# Designing a nanobody against an acyl carrier protein

The target is an acyl carrier protein from Pseudonocardiaceae: MTQGVTGTPSALQDKIREIVAEELELDQDELSDTGHFVDDYDADSLSLITVIARIEKELGVAVPRDQLTEMATLEQVFAVVGQYATGESRGA

The starting nanobody is: QVQLVESGGGLVQAGGSLRLSCAASGSTFGLNMMGWYRQAPGKQREVVATSRLRGKPRYADSVKGRFTISRDNDKNTVDLQMNNLKPEDTADYYCRAGQRLPSGRIEYYWGQGTQVTVSS

Here is the predicted structure of the unmutated complex.
């Protein structure tokens, strides 16, 4: 089997990296998947709330704002977004 | 449309100083990040310093303590003060700016570059 699942997490991850870099005003080369938004990049809560809003608007994944405490790095954003993309698919 | 014009490059002895300036013109509403990048021969372009609307300025590790970025929002300029220059700082220096469009997306613009040569 040479092909993977269509709509892969890695394509979604690349779009999330772009959104986060833009909202934190970073070059994408500066942003690591493990870097802490507040401690390493001086992010404020408005920037992070805006990231959530753009993920919903541009990528179609609605992440509740109470998840902000669970999204301090890109790795954590990928995990949370994956949960809500999967839950959204179930049609709750 | 935003046009960026760099100035202030030149030849300088190691240990010397230069000040680069970048002026933005055209439709400058919504400018956010403005920064300096450099590209040495045979190397990839790298970020040197960034002035952000939201957060502290950022610097490459190799220039911390030697370079200072400053921004004048009234003039739409961003300057890079380069002190204690080293031969490894020799590069083409480019200004970059981000502009938030009404759609919410960011569009990026580059200047044409200014050459800095640091001789030993």
């Amino acid at each position: 089997m040479t092909q993977g699942v269509t709509g892969t997490p890695s394509a979604l991850q690349d779009k999330i990296r772009e959104i986060v870099a833009e909202e934190l005003e970073l070059d994408q080369d500066e942003l690591s998947d493990t870097g802490h938004f507040v401690d390493d990049y001086d992010a404020d809560s408005l920037s992070l709330i805006t990231v959530i809003a753009r993920i919903e608007k541009e990528l179609g994944v609605a992440v509740p704002r109470d998840q902000l405490t669970e999204m301090a790095t890109l790795e954590q954003v990928f995990a949370v977004v994956g949960q809500y993309a999967t839950g959204e698919s179930r049609g709750a | 449309q935003v046009q960026l014009v760099e100035s202030g490059g030149g030849l300088v002895q190691a240990g010397g100083s230069l000040r680069l300036s970048c002026a933005a013109s055209g439709s400058t509403f919504g400018l956010n990040m403005m920064g300096w990048y450099r590209q040495a021969p045979g190397k990839q372009r790298e970020v040197v310093a960034t002035s952000r609307l939201r957060g502290k300025p950022r610097y490459a590790d190799s220039v911390k303590g030697r370079f200072t970025i400053s921004r004048d929002n009234d003039k739409n300029t961003v300057d890079l003060q380069m002190n204690n220059l080293k031969p490894e700082d020799t590069a083409d220096y480019y200004c970059r700016a981000g502009q938030r469009l009404p759609s919410g997306r960011i569009e990026y613009y580059w200047g044409q570059g200014t050459q800095v040569t640091v001789s030993s």

Residues are numbered sequentially along each chain. The site is a largely acidic surface of helices and loops, including target residues E22 to E30 and D40 to S47. The binder's CDR2 lies against target E25 and D42, while its CDR3 reaches target E22, E23 and D27. All structures and binding effects described here are computed, not measured.

## R54→A/G104→A

Binder R54 forms a salt bridge with target D44 and also contacts E25, L46 and S47, while binder G104 grazes the target's own R54. With alanine at both positions, predicted affinity falls sharply. No reliable pose emerges, but losing the arginine's contacts is a plausible cause.

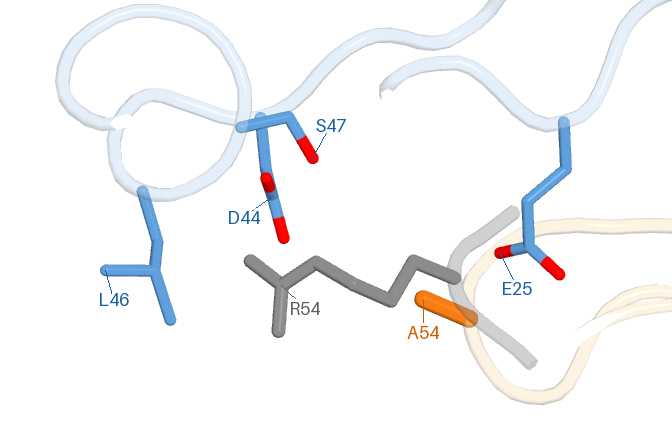
R54→A is shown with the old side chain gray, the new one orange, and target E25, D44, L46 and S47 blue. Each close-up shows one of several predicted models, with close polar atoms joined by dashes; the text goes by what most predictions agree on, which may be fewer bonds.

## R54→E/R100→S

This candidate reverses the charge facing target D44 and removes binder R100, which pairs with target E23. It ranks far lower and cannot be placed with confidence. An acidic site probably disfavors both the added carboxylate and the lost positive charges.

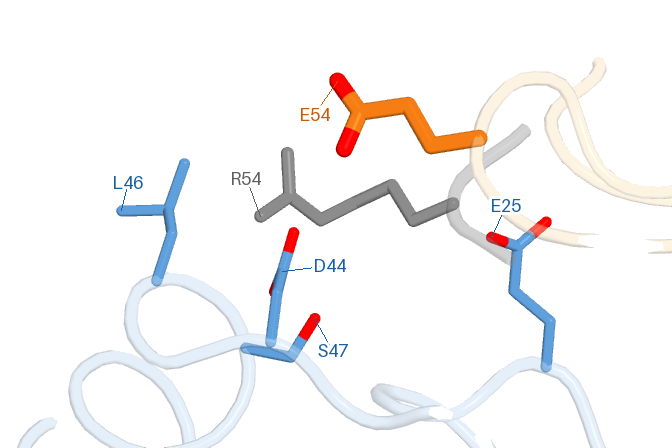
R54→E appears beside target E25, D44, L46 and S47.

## S103→D/R105→S

Binder S103 only brushes target K57, and binder R105 has no stable partner. With aspartate and serine there, predicted binding is greatly reduced and the pose is uncertain. The old contacts do not explain this, although a more negative CDR3 may suit the site poorly.

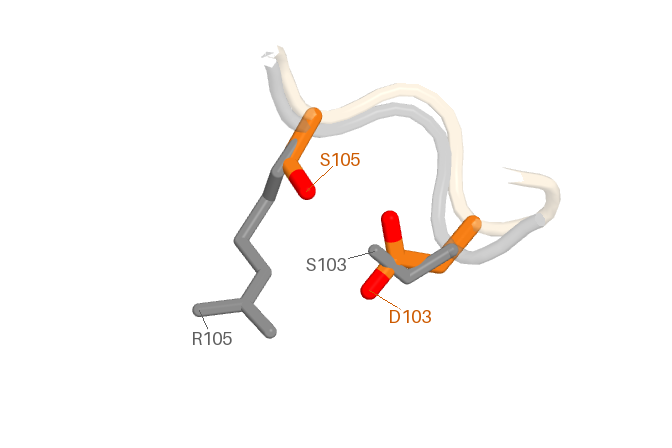
S103→D/R105→S is shown on the binder alone.

## K56→R/R58→G

Binder K56 contacts target D42, while binder R58 lies on target L26, pairs with E30 and bonds to the D40 backbone. After mutation, the modelled interface deteriorates badly, with no dependable pose. One possible reason is that glycine leaves nothing to cover target L26.

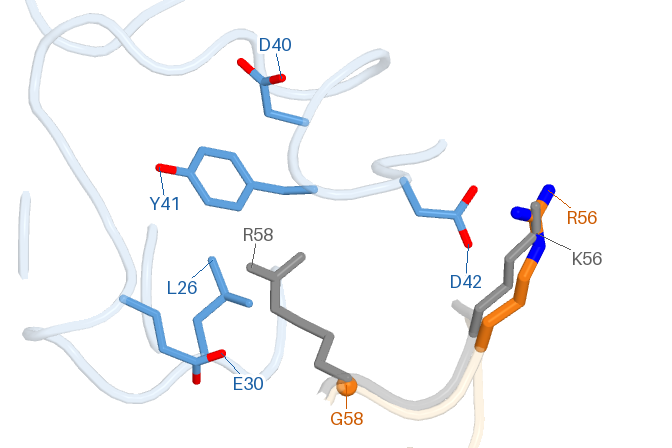
K56→R/R58→G appears with target L26, E30, D40 and D42.

## M33→I/I106→E

Binder M33 meets target E25 through backbone and side chain, and binder I106 rests against target E22. The candidate replacing both ranks far lower. Its placement is unresolved, but a glutamate beside target E22 would probably be repelled.

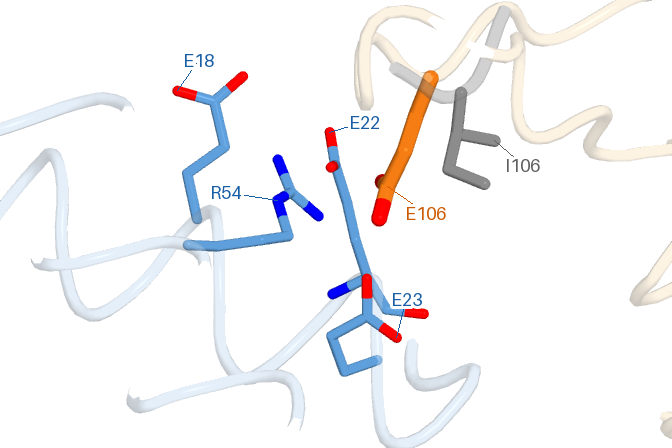
I106→E is drawn near target E18, E22, E23 and R54.

## L53→V/R54→L

Both original binder residues hydrogen-bond to target E25 through their backbones. With valine and leucine, predicted affinity falls steeply and no clear pose remains. Leucine's inability to bond with target D44 or S47 may contribute.

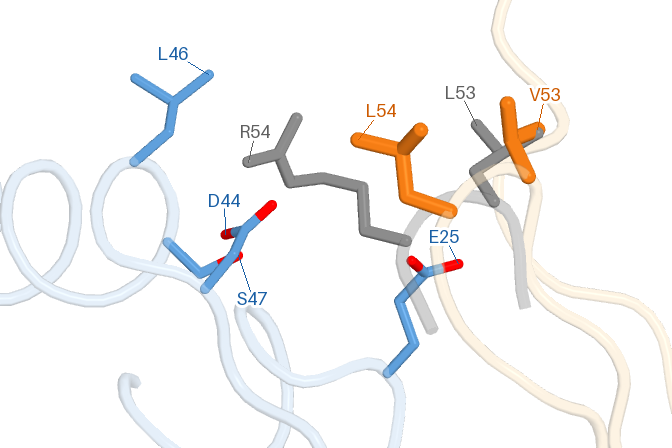
L53→V/R54→L appears with target E25, D44, L46 and S47.

## R54→L/R58→N

Neutral residues replace the binder arginines paired with target D44 and E30. Predicted binding is much reduced. The new contacts cannot be assigned, but weaker charge complementarity is a reasonable inference.

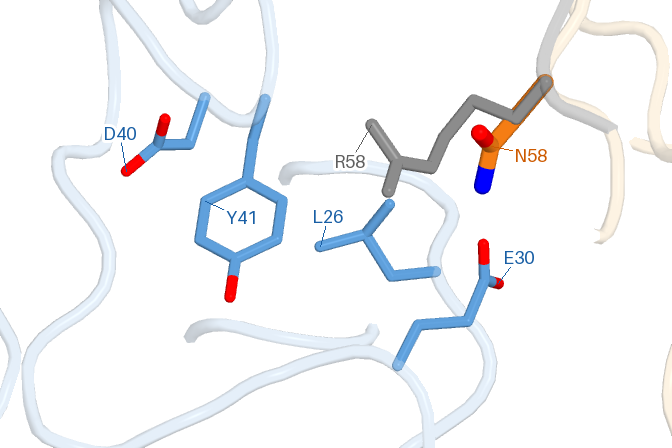
R58→N is shown beside target L26, E30, D40 and Y41.

## L53→Y/R58→K

Tyrosine replaces binder L53, whose backbone bonds to target E25, and lysine replaces the arginine over target L26 and E30. The candidate ranks far lower, without a trustworthy pose. Since charge is conserved, side-chain shape or hydrogen bonding may be responsible.

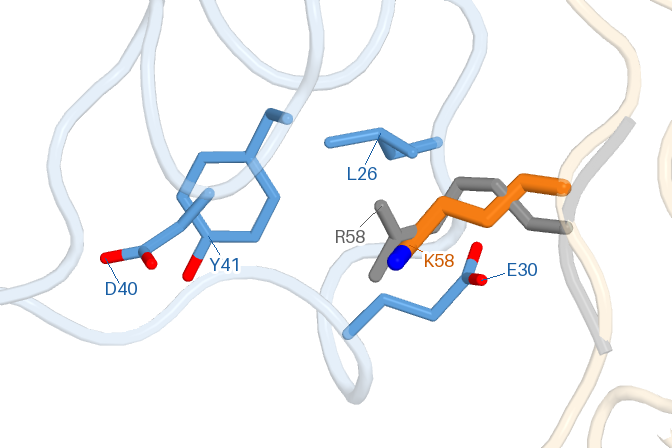
R58→K appears with target L26, E30, D40 and Y41.

## T50→P/R52→N

Binder T50 lightly touches target E25 and E30, while binder R52 hydrogen-bonds to the backbones of target L24 and Y41. With both mutated, the modelled interface deteriorates severely and the pose is undefined. Asparagine may be too short for those bonds, and proline may distort the strand.

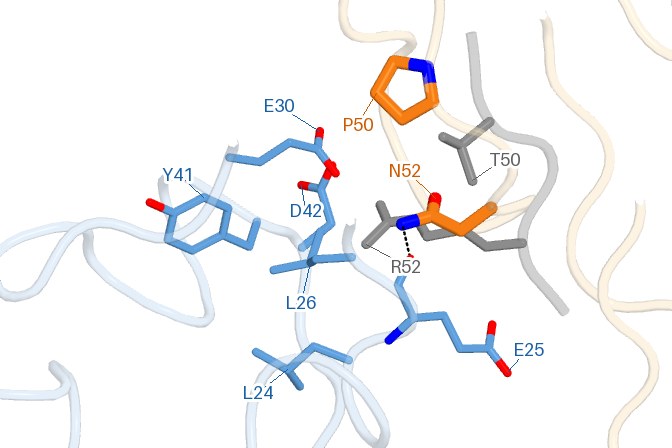
T50→P/R52→N is drawn with target L24, E25, E30 and Y41.

## G55→Y/R58→V

Tyrosine replaces binder G55, which scarcely reaches target D42, and valine replaces the arginine paired with target E30. Predicted affinity rises, and both mutations are carried forward.

Binder Y55 nestles against target L24, E25 and D42, hydrogen-bonding to S47 and the E23 backbone. Binder V58 gives up the salt bridge but still covers target L26. Nearby, binder N32 gains a hydrogen bond to target E25 as binder M33 loses its own. The ring probably fills unused space, while valine preserves a compact nonpolar contact.

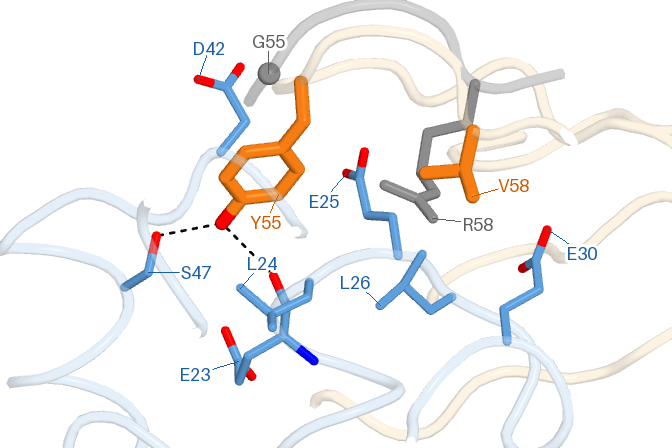
G55→Y/R58→V appears among target E23, L24, E25, L26, D42 and S47.

## R52→P/V58→F

Binder R52 bonds to the target backbone at L24 and Y41, and binder V58 sits on target L26. With proline and phenylalanine, the candidate ranks far lower than the best design so far and has no reliable pose. Proline cannot donate those bonds, and the phenyl ring may be too bulky.

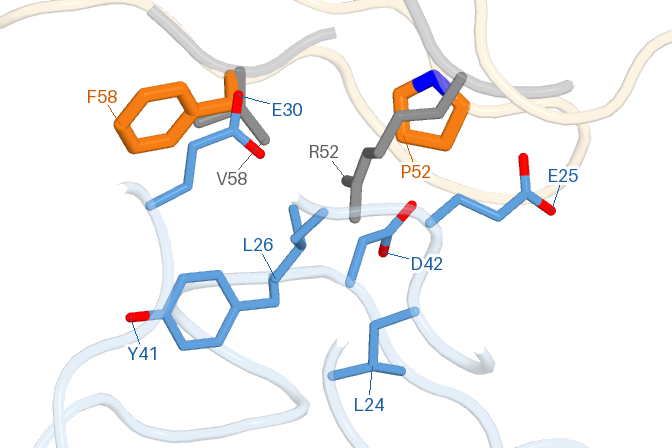
R52→P/V58→F is shown with target L24, L26, E30 and Y41.

## K56→E/R100→Y

Binder K56 lies against target D42, while binder R100 pairs with target E23 and bonds to the E22 backbone. Replacing them reduces predicted binding. Both new residues keep the hydrogen bonds, but the packing and salt bridge disappear. Binder R54 picks up target E23, while binder N32 loses target E25 and binder R105 loses a salt bridge to target E18. The shift toward negative charge is probably unfavorable.

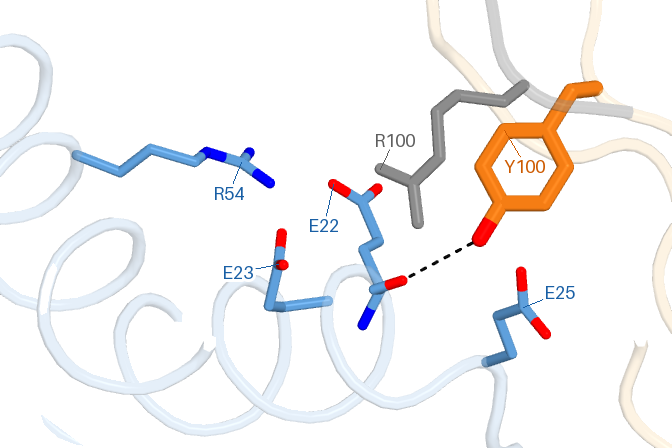
R100→Y appears beside target E22, E23, E25 and R54.

## R96→I/R105→M

In the best design so far, binder R96 pairs with target D27, and binder R105 with target E18 and E22. With hydrophobic replacements, predicted affinity falls sharply. No pose is dependable, but neither new side chain can form salt bridges, which likely matters.

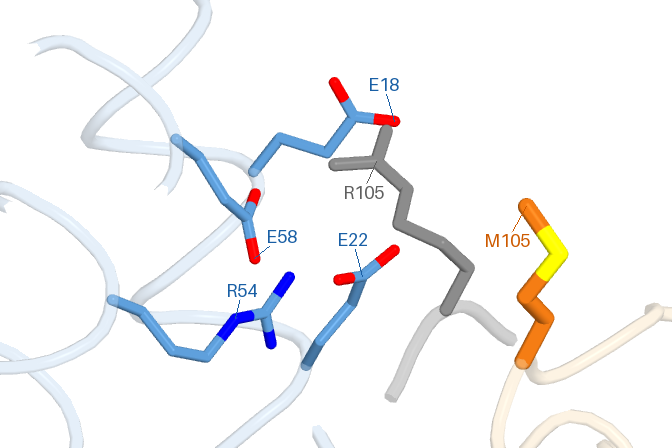
R105→M is drawn with target E18, E22, R54 and E58.

## N32→R/M33→P

In CDR1, binder N32 hydrogen-bonds to target E25, and binder M33 touches target E25 and L26. The modelled interface improves with these mutations, and both are kept. R32 and P33 each rest against target E25, and some earlier contacts vanish, so contacts alone do not explain the gain. Added positive charge or a stiffer loop may help.

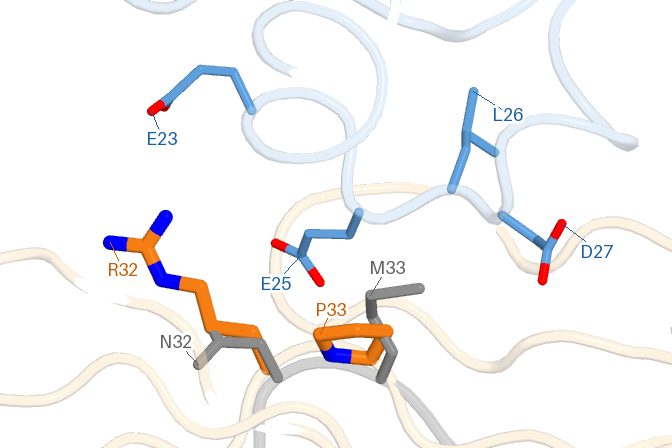
N32→R/M33→P appears with target E23, E25, L26 and D27.

## R52→Q/K56→R

Binder R52 now pairs with target D42 as well as bonding to the L24 and Y41 backbones; binder K56 also touches D42. With glutamine and arginine, predicted binding is greatly reduced, leaving no clear pose. Glutamine probably lacks the reach and charge needed at position 52.

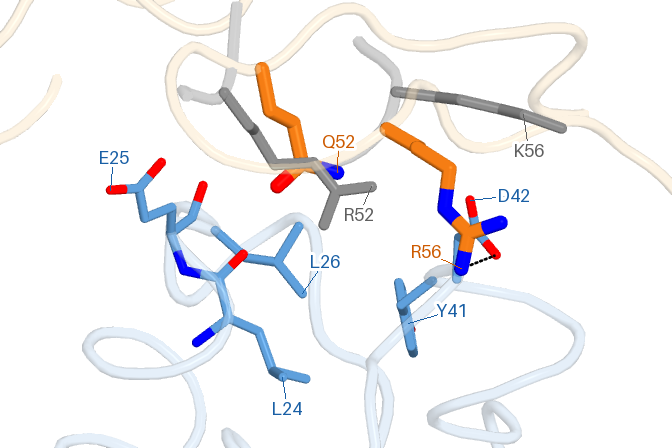
R52→Q/K56→R is shown beside target L24, E25, Y41 and D42.

## G30→N/K56→R

Binder G30 has no lasting target contact, and binder K56 meets target D42 through packing and a backbone hydrogen bond. The candidate ranks higher and becomes the best design so far.

Binder R56 keeps those contacts and adds a salt bridge to target D42, while binder I106 gains a backbone bond to target E22. Binder N30 remains without a partner. Arginine's flat guanidinium group suits a carboxylate, making it the likelier contributor, although neither mutation is tested alone.

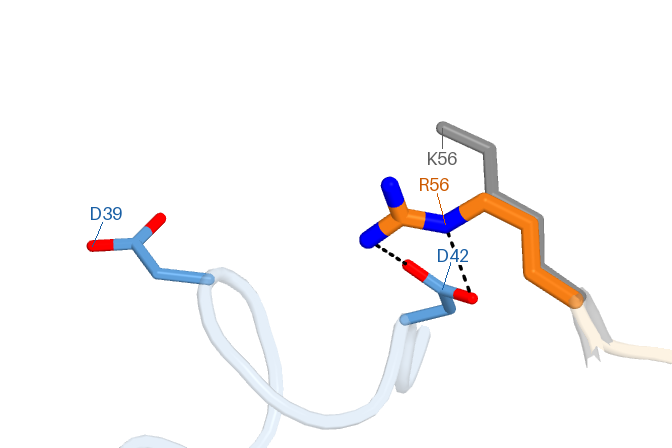
K56→R appears with target D39 and D42.

## Y55→F/R56→D

These mutations remove the hydroxyl of binder Y55, a residue bonded to target E23 and S47, and reverse the charge facing target D42. Predicted affinity falls. Binder F55 keeps the packing but loses the hydrogen bonds, and binder D56 sits close to the like-charged target D42. Either change could account for the decline.

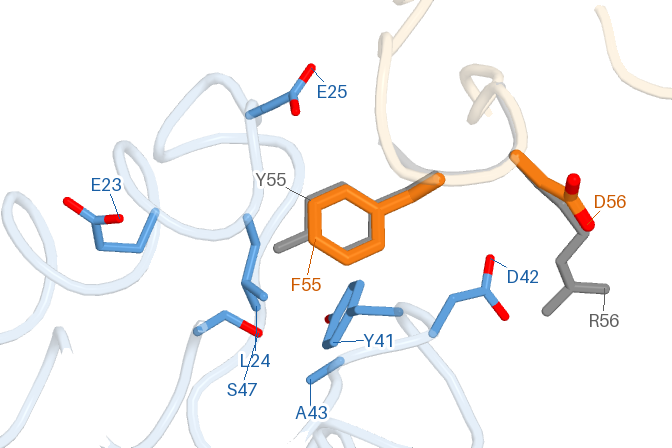
Y55→F/R56→D is drawn among target E23, L24, E25, D42 and S47.

## G104→N/Y108→H

Binder G104 makes a backbone hydrogen bond to target R54, and binder Y108 skims target L26. After mutation, the modelled interface deteriorates. N104 has no stable contact, H108 only grazes target D27, and salt bridges to target E18 and E23 are lost. Glycine may permit a loop shape that positions the neighboring arginines.

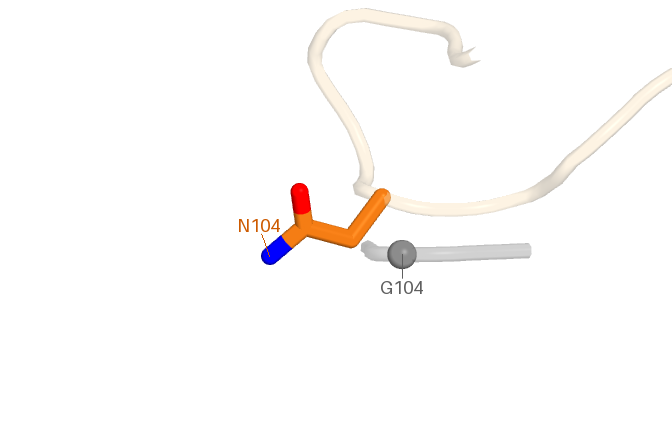
G104→N is shown on the binder alone.

## P33→M/Y55→G

Starting residues return in place of binder P33, which touches target E25, and binder Y55, which spans target E23 to E25, D42 and S47. The candidate ranks lower. M33 regains its backbone bond to target E25, but G55 hardly reaches the target, and binder R105 loses its salt bridges. Losing the ring probably outweighs the recovered bond.

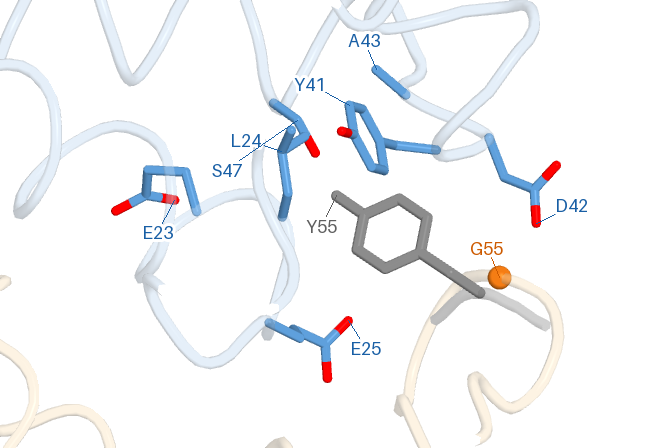
Y55→G appears with target E23, L24, E25, D42 and S47.

## The final design and what the target favors

The best design overall carries G30→N/N32→R/M33→P/G55→Y/K56→R/R58→V. It ranks far higher than the start and has a confidently predicted interface.

Its sequence is: QVQLVESGGGLVQAGGSLRLSCAASGSTFNLRPMGWYRQAPGKQREVVATSRLRYRPVYADSVKGRFTISRDNDKNTVDLQMNNLKPEDTADYYCRAGQRLPSGRIEYYWGQGTQVTVSS

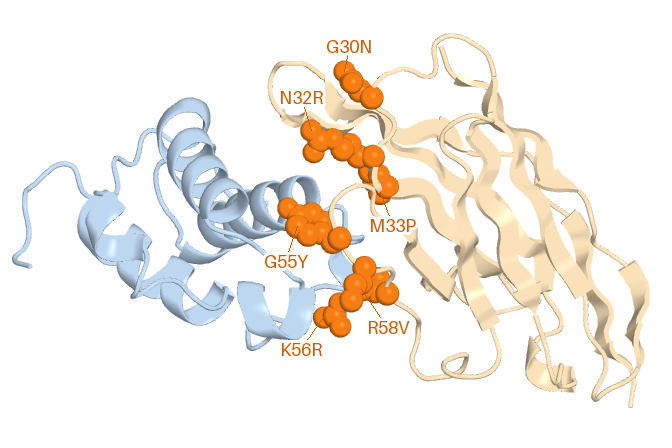
The final complex shows the target in pale blue, the binder in pale orange and the mutated side chains as orange spheres.

The predictions favor a binder that meets this acidic surface with well-placed arginines. In CDR2, binder R52 and R56 pair with target D42, and binder R54 with target D44, while R52 also holds the target backbone. Around this core, binder R32 pairs with target E25, R96 with target D27, R100 with target E23, and R105 with target E18 and E22.

Shape appears to matter alongside charge. The favored binder has a tyrosine at 55 that both packs and hydrogen-bonds, a compact nonpolar residue at 58, proline at 33, glycine at 104 and isoleucine at 106. Because the mutations come in pairs, these individual preferences remain inferences. The predictions argue against replacing binder R52 or R54, stripping arginines from CDR3, or introducing acidic side chains into the contacting loops.